Mutating a minibinder against a Leptotrichia DUF4303 protein

The starting design was a 68-residue helical minibinder that lay with its first helix along a DUF4303 domain-containing protein from Leptotrichia. Nothing was measured in a lab: the structures and every mutation's effect were computed.

Target sequence: MKINNLTAEDVKFLKELKHELNTQDNRITANPRFYQIQHDRFVASCDGYGNYFVAVIDGEDFGVYTNDQEGVEELKNDLIFNYDEESSKEIEEITSLTVENLNNETLDLKCFPGDYEHVYLNAFLTERACKEHIEANRHHYQNPVDYLSYGFRNPELEKVLEILSKIEIMED

Starting design: MRESDRDRRFESAERRYPKRFKFLTRRFRKKFEKTSGDELPAVAAKFVEHYAKLLFRMREAFEKARRR

Modelled complex:
């Protein structure tokens, strides 16, 4: 098959992609296979229960902590850096925080119980591209890993990947 | 932190520390705005102290995560 109007850069990309599609380690037998970013998203619960909570200060996300005494202690340790010894009222309110009493007007603190869920983003044809994206963008994600996924009853993607893995690339 | 509790805190250091520096800077900016000229050097010294401590904690957190 002849394809015209490709740059040298395009040819190099296709050669590398073909090579990776044929040599990368695939951990599942389902087809077609592709890679996603799996990471965690906090979901606030409607009923006030959860293994975690998000602390919101001044209307902004401050952090996510376990919904227990040790998670509250971590929140306290993080908050104290924002105040000096002249802020005695705020420091007193910080030290008095408990699992049962996390909302605080003096600190402008609102806490919302919830849990993390796995979410799956993007689509990469190669594991290498997925891992490179994660490393370059790690700060955008919570606990990101590359996740091998597949297209359920997706003959279009299956055909595209088959063609790309078998195409013969000829240089002029 | 106890061994059984190693995964209790899901938020990674890479996500936590940008937020903590943002909040630290905001609090001290507000304090600077309310501070008279005579007191500015002292408030600046406190800011540098708090910032340095937070940097140290960040480096420790990254080193701990790398050792896993």
């Amino acid at each position: 098959m002849k394809i015209n109007n490709l740059t040298a850069e395009d040819v190099k990309f296709l050669k590398e992609l073909k090579h990776e599609l044929n040599t990368q380690d695939n951990r599942i037998t389902a087809n077609p296979r592709f890679y996603q970013i799996q990471h965690d998203r906090f979901v606030a619960s409607c009923d006030g229960y959860g293994n975690y909570f998000v602390a919101v200060i001044d209307g902004e996300d401050f952090g996510v902590y376990t919904n227990d005494q040790e998670g509250v202690e971590e929140l306290k340790n993080d908050l104290i850096f924002n105040y000096d010894e002249e802020s005695s009222k705020e420091i007193e309110e910080i030290t008095s925080l408990t699992v049962e009493n996390l909302n605080n007007e003096t600190l402008d603190l609102k806490c919302f119980p919830g849990d993390y869920e796995h979410v799956y983003l993007n689509a990469f044809l190669t594991e290498r591209a997925c891992k490179e994206h994660i490393e370059a963008n790690r700060h955008h994600y919570q606990n990101p890993v590359d996740y091998l996924s597949y297209g359920f009853r997706n003959p279009e993607l299956e055909k595209v990947l088959e063609i790309l893995s078998k195409i013969e690339i000829m240089e002029d | 932190m106890r061994e059984s509790d190693r995964d209790r805190r899901f938020e990674s250091a890479e996500r936590r520390y940008p937020k903590r520096f943002k909040f630290l800077t905001r609090r001290f900016r507000k304090k600077f705005e309310k501070t008279s000229g005579d007191e500015l050097p002292a408030v600046a010294a406190k800011f540098v102290e708090h910032y340095a401590k937070l940097l140290f904690r960040m480096r420790e957190a990254f080193e701990k995560a790398r050792r896993r």

The binder's first helix faced a largely acidic surface, pairing Lys19 with target Asp61, Arg20 with target Asp78, and Arg26 with target Asp58 and Glu60. Binder Phe23 rested on target Ile57, Glu60, Asp61 and Phe62, while the second helix leaned on target Phe81. This design was the current lead at the outset, and all mutations below are in the binder.

The first step combined Arg8 to Asn, Phe23 to Val and Phe28 to Tyr, and predicted binding was reduced. Arg8 had touched target Glu70, and Phe28 had only grazed target Phe81. The variant could not be placed reliably. Valine covers much less surface than a ring, but no mutation could be singled out.

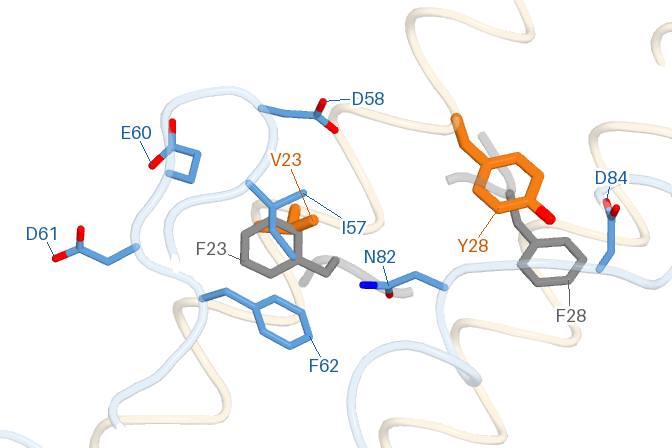
Phe23 to Val and Phe28 to Tyr near target Ile57, Phe62 and Asn82, with old side chains gray, new ones orange and target residues blue. Each close-up shows one of several predicted models, with close polar atoms joined by dashes; the discussion ignores those that don't recur across predictions.

Ser12 to Gln had a negative predicted effect. Ser12 had made a backbone hydrogen bond with target Gln142, and the variant's position was uncertain. A longer side chain may have been hard to accommodate so close to the target.

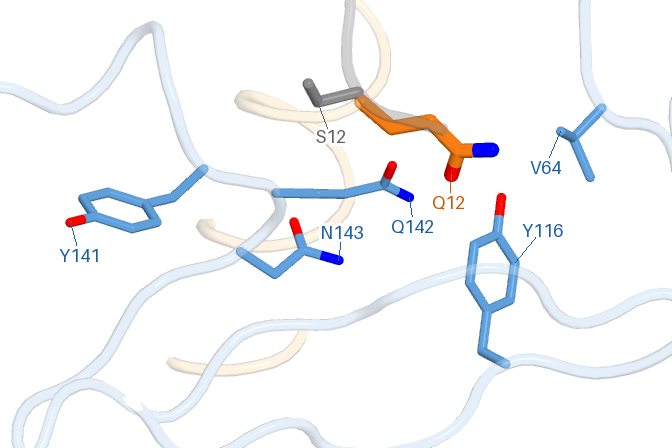
Ser12 to Gln beside target Val64, Tyr116 and Gln142.

With Glu14 to Asn, the modelled interface deteriorated sharply. Glu14 had lain against target Arg138, and no dependable pose remained. Asparagine is shorter and uncharged, though so modest a contact hardly explains the size of the loss.

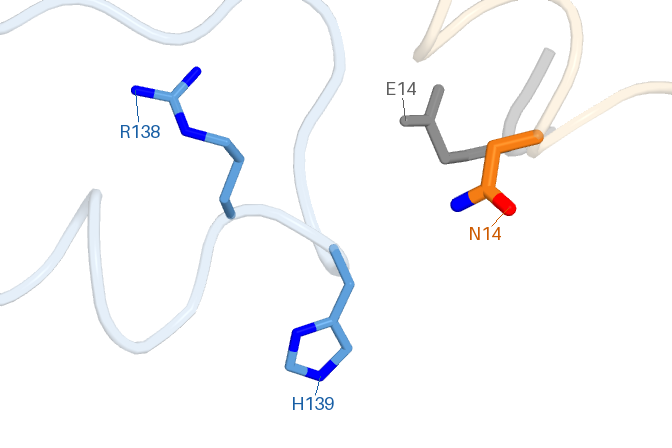
Glu14 to Asn beside target Arg138 and His139.

Glu11 to Ala, Arg20 to Phe and Arg57 to Tyr were together predicted to weaken binding greatly. Glu11 had hydrogen-bonded to the backbone of target Val64, Arg20 had paired with target Asp78, and Arg57 had rested on target Phe81. The binder found no convincing placement, perhaps because alanine and phenylalanine cannot supply those polar links.

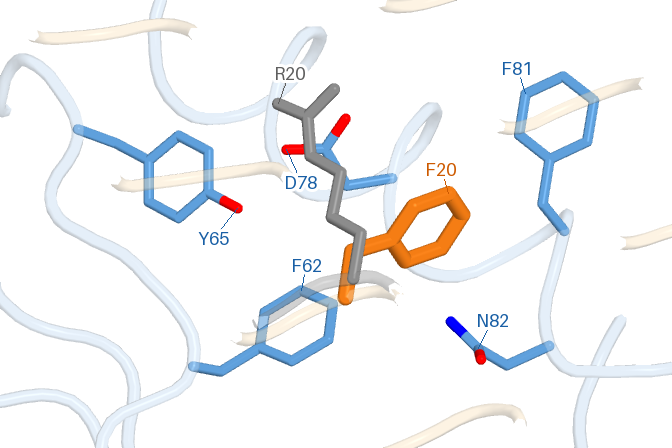
Arg20 to Phe among target Phe62, Tyr65 and Asp78.

The next step, Glu11 to Lys, Glu14 to Tyr and Arg27 to Asn, had a strongly negative predicted effect. Lysine might have relieved the like-charge pairing of Glu11 with target Asp61, but Arg27 had linked to target Asp58, Asn82 and Tyr83, and Glu14 to target Arg138. With the new pose unresolved, the cause stayed open.

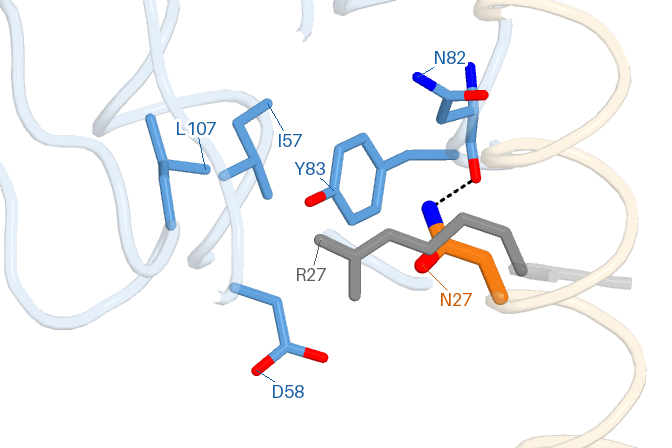
Arg27 to Asn near target Asp58, Asn82 and Tyr83.

Predicted binding fell with Arg8 to Lys, Glu11 to Asp and Glu14 to Trp. The old residues had met target Glu70, Val64 and Arg138, respectively, and the variant had no trustworthy pose. The lysine and aspartate preserved charge, so shorter reach or the bulky tryptophan may have mattered.

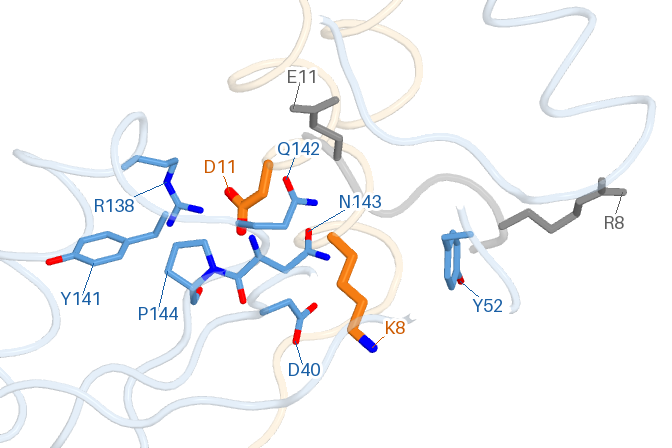
Glu11 to Asp and Arg8 to Lys, laid onto the earlier pose, near target Asp40, Tyr52 and Gln142.

Phe23 to Met was predicted to weaken binding severely. The ring had spread across target Ile57 and Glu60 to Phe62, whereas the methionine variant could not be positioned with confidence. Methionine is also hydrophobic, suggesting that the patch needed a flat, rigid side chain.

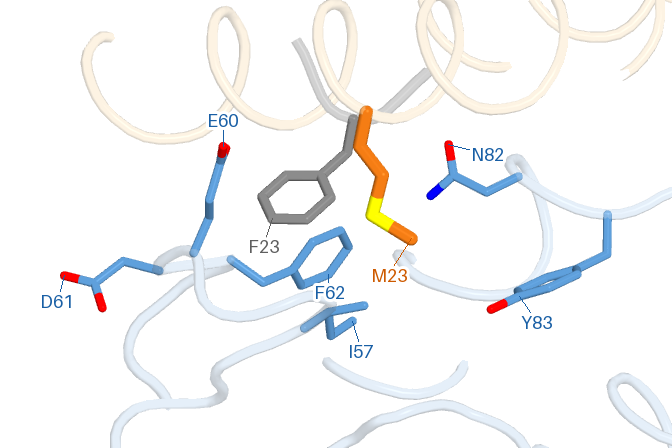
Phe23 to Met against target Ile57, Glu60 and Phe62.

For Arg20 to Lys, predicted binding was greatly reduced. Arg20 had both packed and formed a salt bridge with target Asp78, and the lysine variant's placement was doubtful. Since the charge was kept, arginine's longer reach and broad hydrogen-bonding tip probably counted.

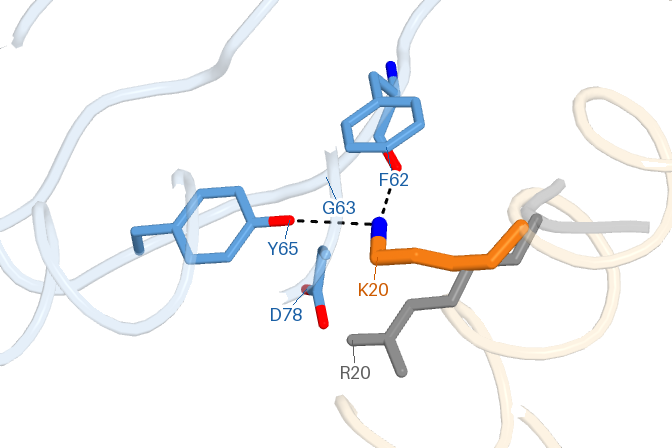
Arg20 to Lys near target Phe62, Tyr65 and Asp78.

Arg15 to Lys, Arg26 to Thr and Lys31 to Tyr made the modelled interface deteriorate badly. Arg15 had hydrogen-bonded to the backbone of target His140, Arg26 had paired with target Asp58 and Glu60, and Lys31 with target Asp84 and Glu86. No reliable pose emerged, and the loss could not be divided among the mutations.

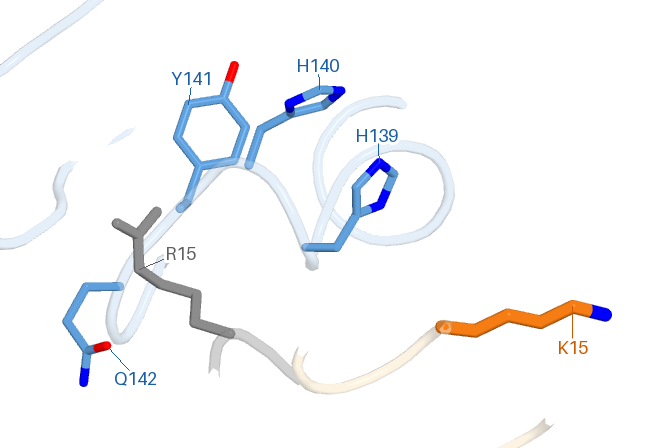
Arg15 to Lys, laid onto the earlier pose, beside target His140 and Gln142.

Phe10 to Glu left predicted binding essentially unchanged. The backbone hydrogen bond with target Gln142 survived, but packing on target Tyr52 and Tyr116 gave way to a like-charge approach to target Glu74. Binder Glu14 picked up target His139. The ring appeared dispensable, although the mutation was not kept.

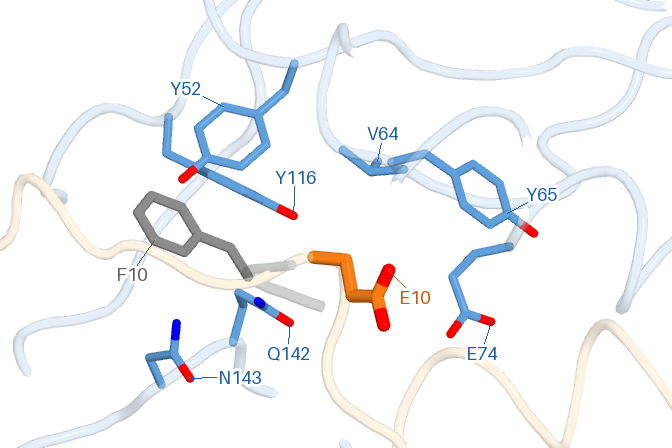
Phe10 to Glu among target Tyr52, Glu74, Tyr116 and Gln142.

The predicted effect of Ser12 to His was negative. Histidine held no stable contact in place of serine's bond with target Gln142, and the binder shifted. Binder Arg16 gained salt bridges with target Glu74 and Asp78, but Phe10 and Glu11 lost their hydrogen bonds to the target. As with glutamine, size was a plausible problem.

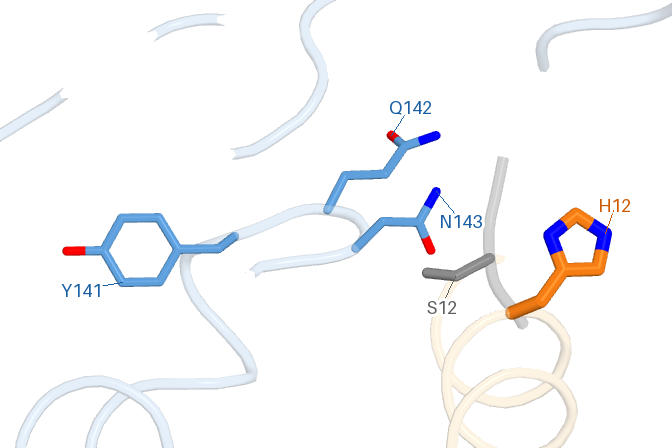
Ser12 to His beside target Tyr141, Gln142 and Asn143.

Lys53 to Met, in the second helix, made little difference to predicted binding. Both side chains lay on target Phe81, which binder Leu54 now also reached. A long nonpolar stem apparently sufficed for this packing, and the current lead stayed as it was.

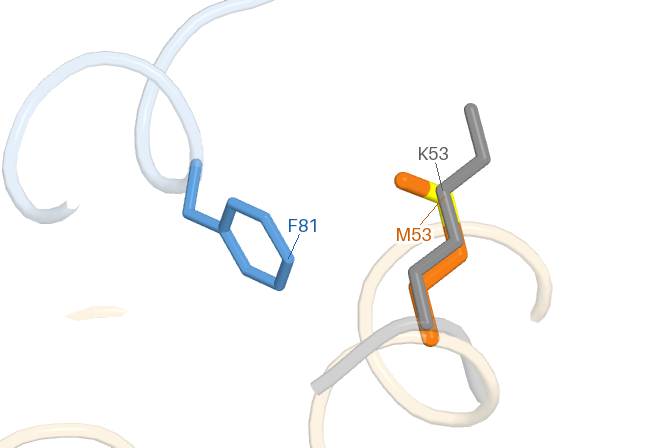
Lys53 to Met against target Phe81.

With Lys19 to Met, the modelled interface improved. The salt bridge with target Asp61 was exchanged for packing on target Gly63 and Val64, a stretch of strand that plausibly suits an uncharged, flexible side chain. The binder shifted, bringing its Arg8 onto target Asn51 and Tyr52. Binder Glu11 left the like-charged target Asp61 and traded its hydrogen bond to target Val64 for one to Tyr52, while binder Phe10 lost its bond with target Gln142. The benefit may have come from this whole rearrangement. The variant became the current lead.

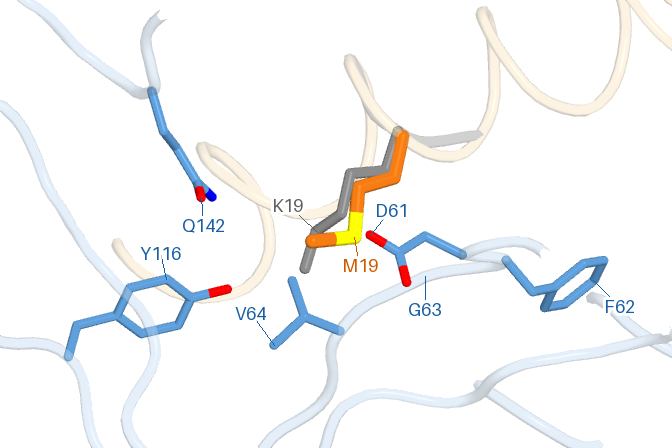
Lys19 to Met near target Asp61, Gly63 and Val64, with the old binder laid onto the new pose.

On that background, Phe23 to Tyr left predicted binding about level. Tyrosine covered target Ile57, Glu60 and Phe62 just as phenylalanine did, consistent with a preference for an aromatic ring. The hydroxyl added no evident benefit, and Phe23 was retained.

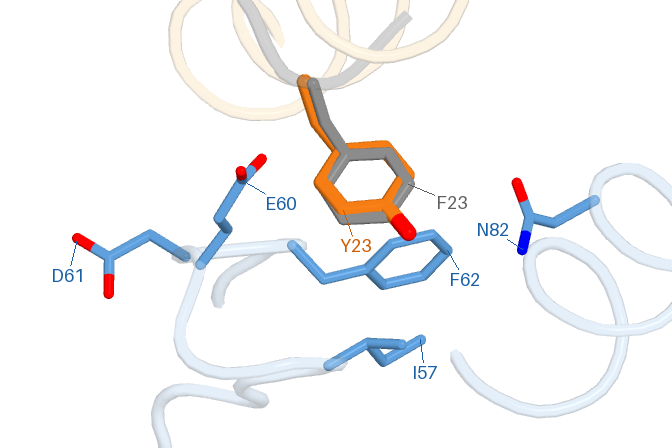
Phe23 to Tyr against target Ile57, Glu60 and Phe62.

Ala13 to Leu, Arg26 to Asn and Lys53 to Arg were jointly predicted to strengthen binding. Position 13 made no lasting target contact before or after, and Asn26 only brushed target Glu60, where arginine had formed a salt bridge. Arg53 stayed on target Phe81 and added a salt bridge with target Asp84, while binder Arg16 gained one with target Glu74. Arginine's stem and charged tip may suit an aromatic residue beside an acid, but its contribution was not isolated. All three mutations entered the current lead.

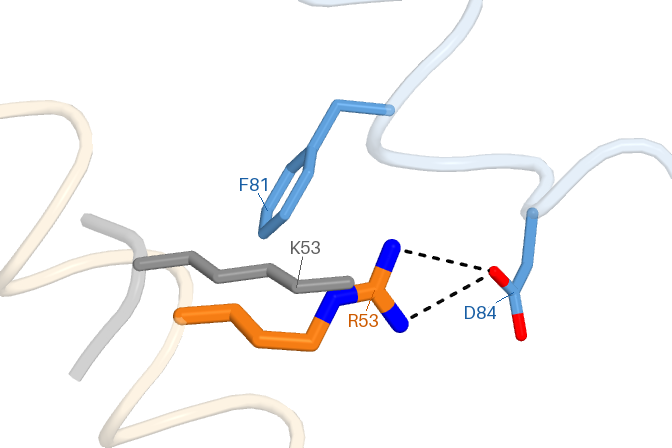
Lys53 to Arg beside target Phe81 and Asp84.

Asn26 to Lys sharply reduced predicted binding. Asparagine's slight touch on target Glu60 gave way to a complex with no dependable pose. The contacts do not explain this, particularly as earlier leads had carried a positive arginine here.

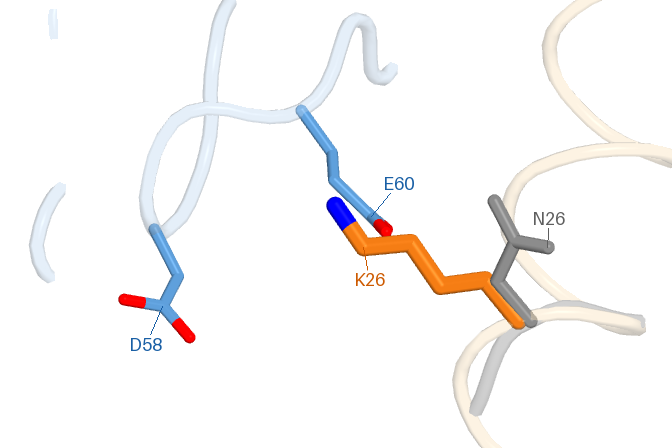
Asn26 to Lys, laid onto the earlier pose, near target Asp58 and Glu60.

Ser12 to Asn, Asn26 to Lys and His50 to Leu had a negative predicted effect. Lys26 did pair with target Glu60 this time, and position 50 stayed marginal near target Phe81. Asn12, however, touched only target Tyr52, where serine had also met Tyr65. Binder Arg8, Arg9 and Glu11 lost contacts with target Asn51, Glu70 and Tyr52, respectively. Crowding at position 12 would fit the earlier results, though it was not tested separately here.

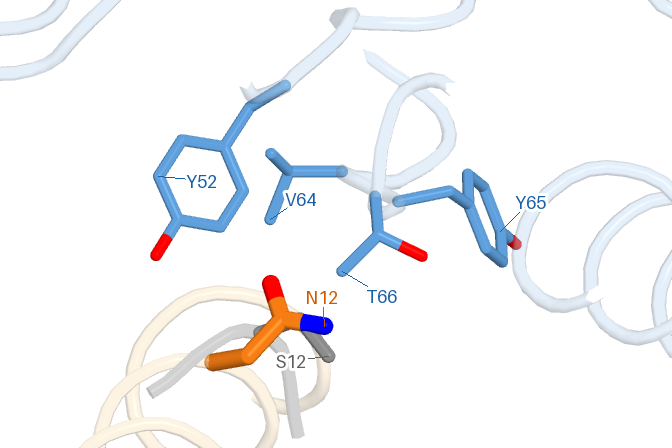
Ser12 to Asn among target Tyr52, Val64 and Tyr65.

The best design therefore carried Ala13 to Leu, Lys19 to Met, Arg26 to Asn and Lys53 to Arg. Its interface was confidently modelled, and its predicted binding was far better than the starting design's.

Final design: MRESDRDRRFESLERRYPMRFKFLTNRFRKKFEKTSGDELPAVAAKFVEHYARLLFRMREAFEKARRR

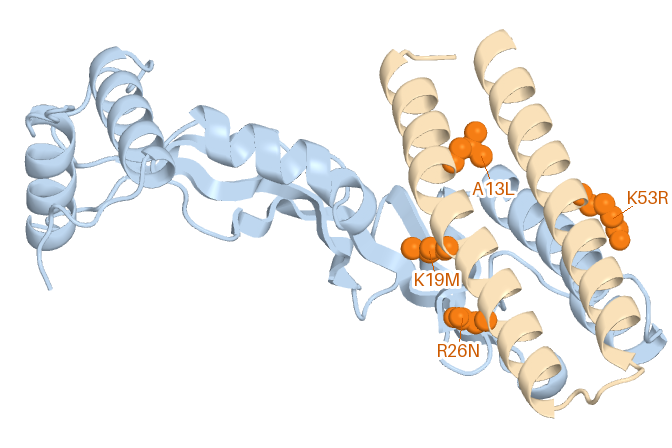
The final complex, with the target pale blue, the binder pale orange and the mutated side chains as orange spheres.

For this target, the predictions favor a helix laid along the strand from target Glu60 to Thr66. On the binder, they favor an aromatic ring at position 23 over target Ile57 and Phe62, methionine at 19 over target Gly63 and Val64, and a small serine at 12 against target Tyr52 and Tyr65. Arginine was preferred at 20, where it ended up on target Phe62. Around this core, binder Arg9 met target Asp68 and Glu70, Arg15 met Asp40, Arg16 met Glu74 and Lys30 met Glu60, while binder Arg8 and Glu11 engaged target Tyr52. From the second helix, Arg53, Leu54 and Arg57 covered target Phe81, with the arginines reaching target Asp84 and Asp78.

The predictions argue against larger residues at 12, nonaromatic ones at 23, lysine at 20 or 26, and asparagine at 14, although the evidence at 14 and 20 came from the starting pose. Acidic as this surface is, a salt bridge was no guarantee of a gain, and both advances in predicted binding involved giving one up.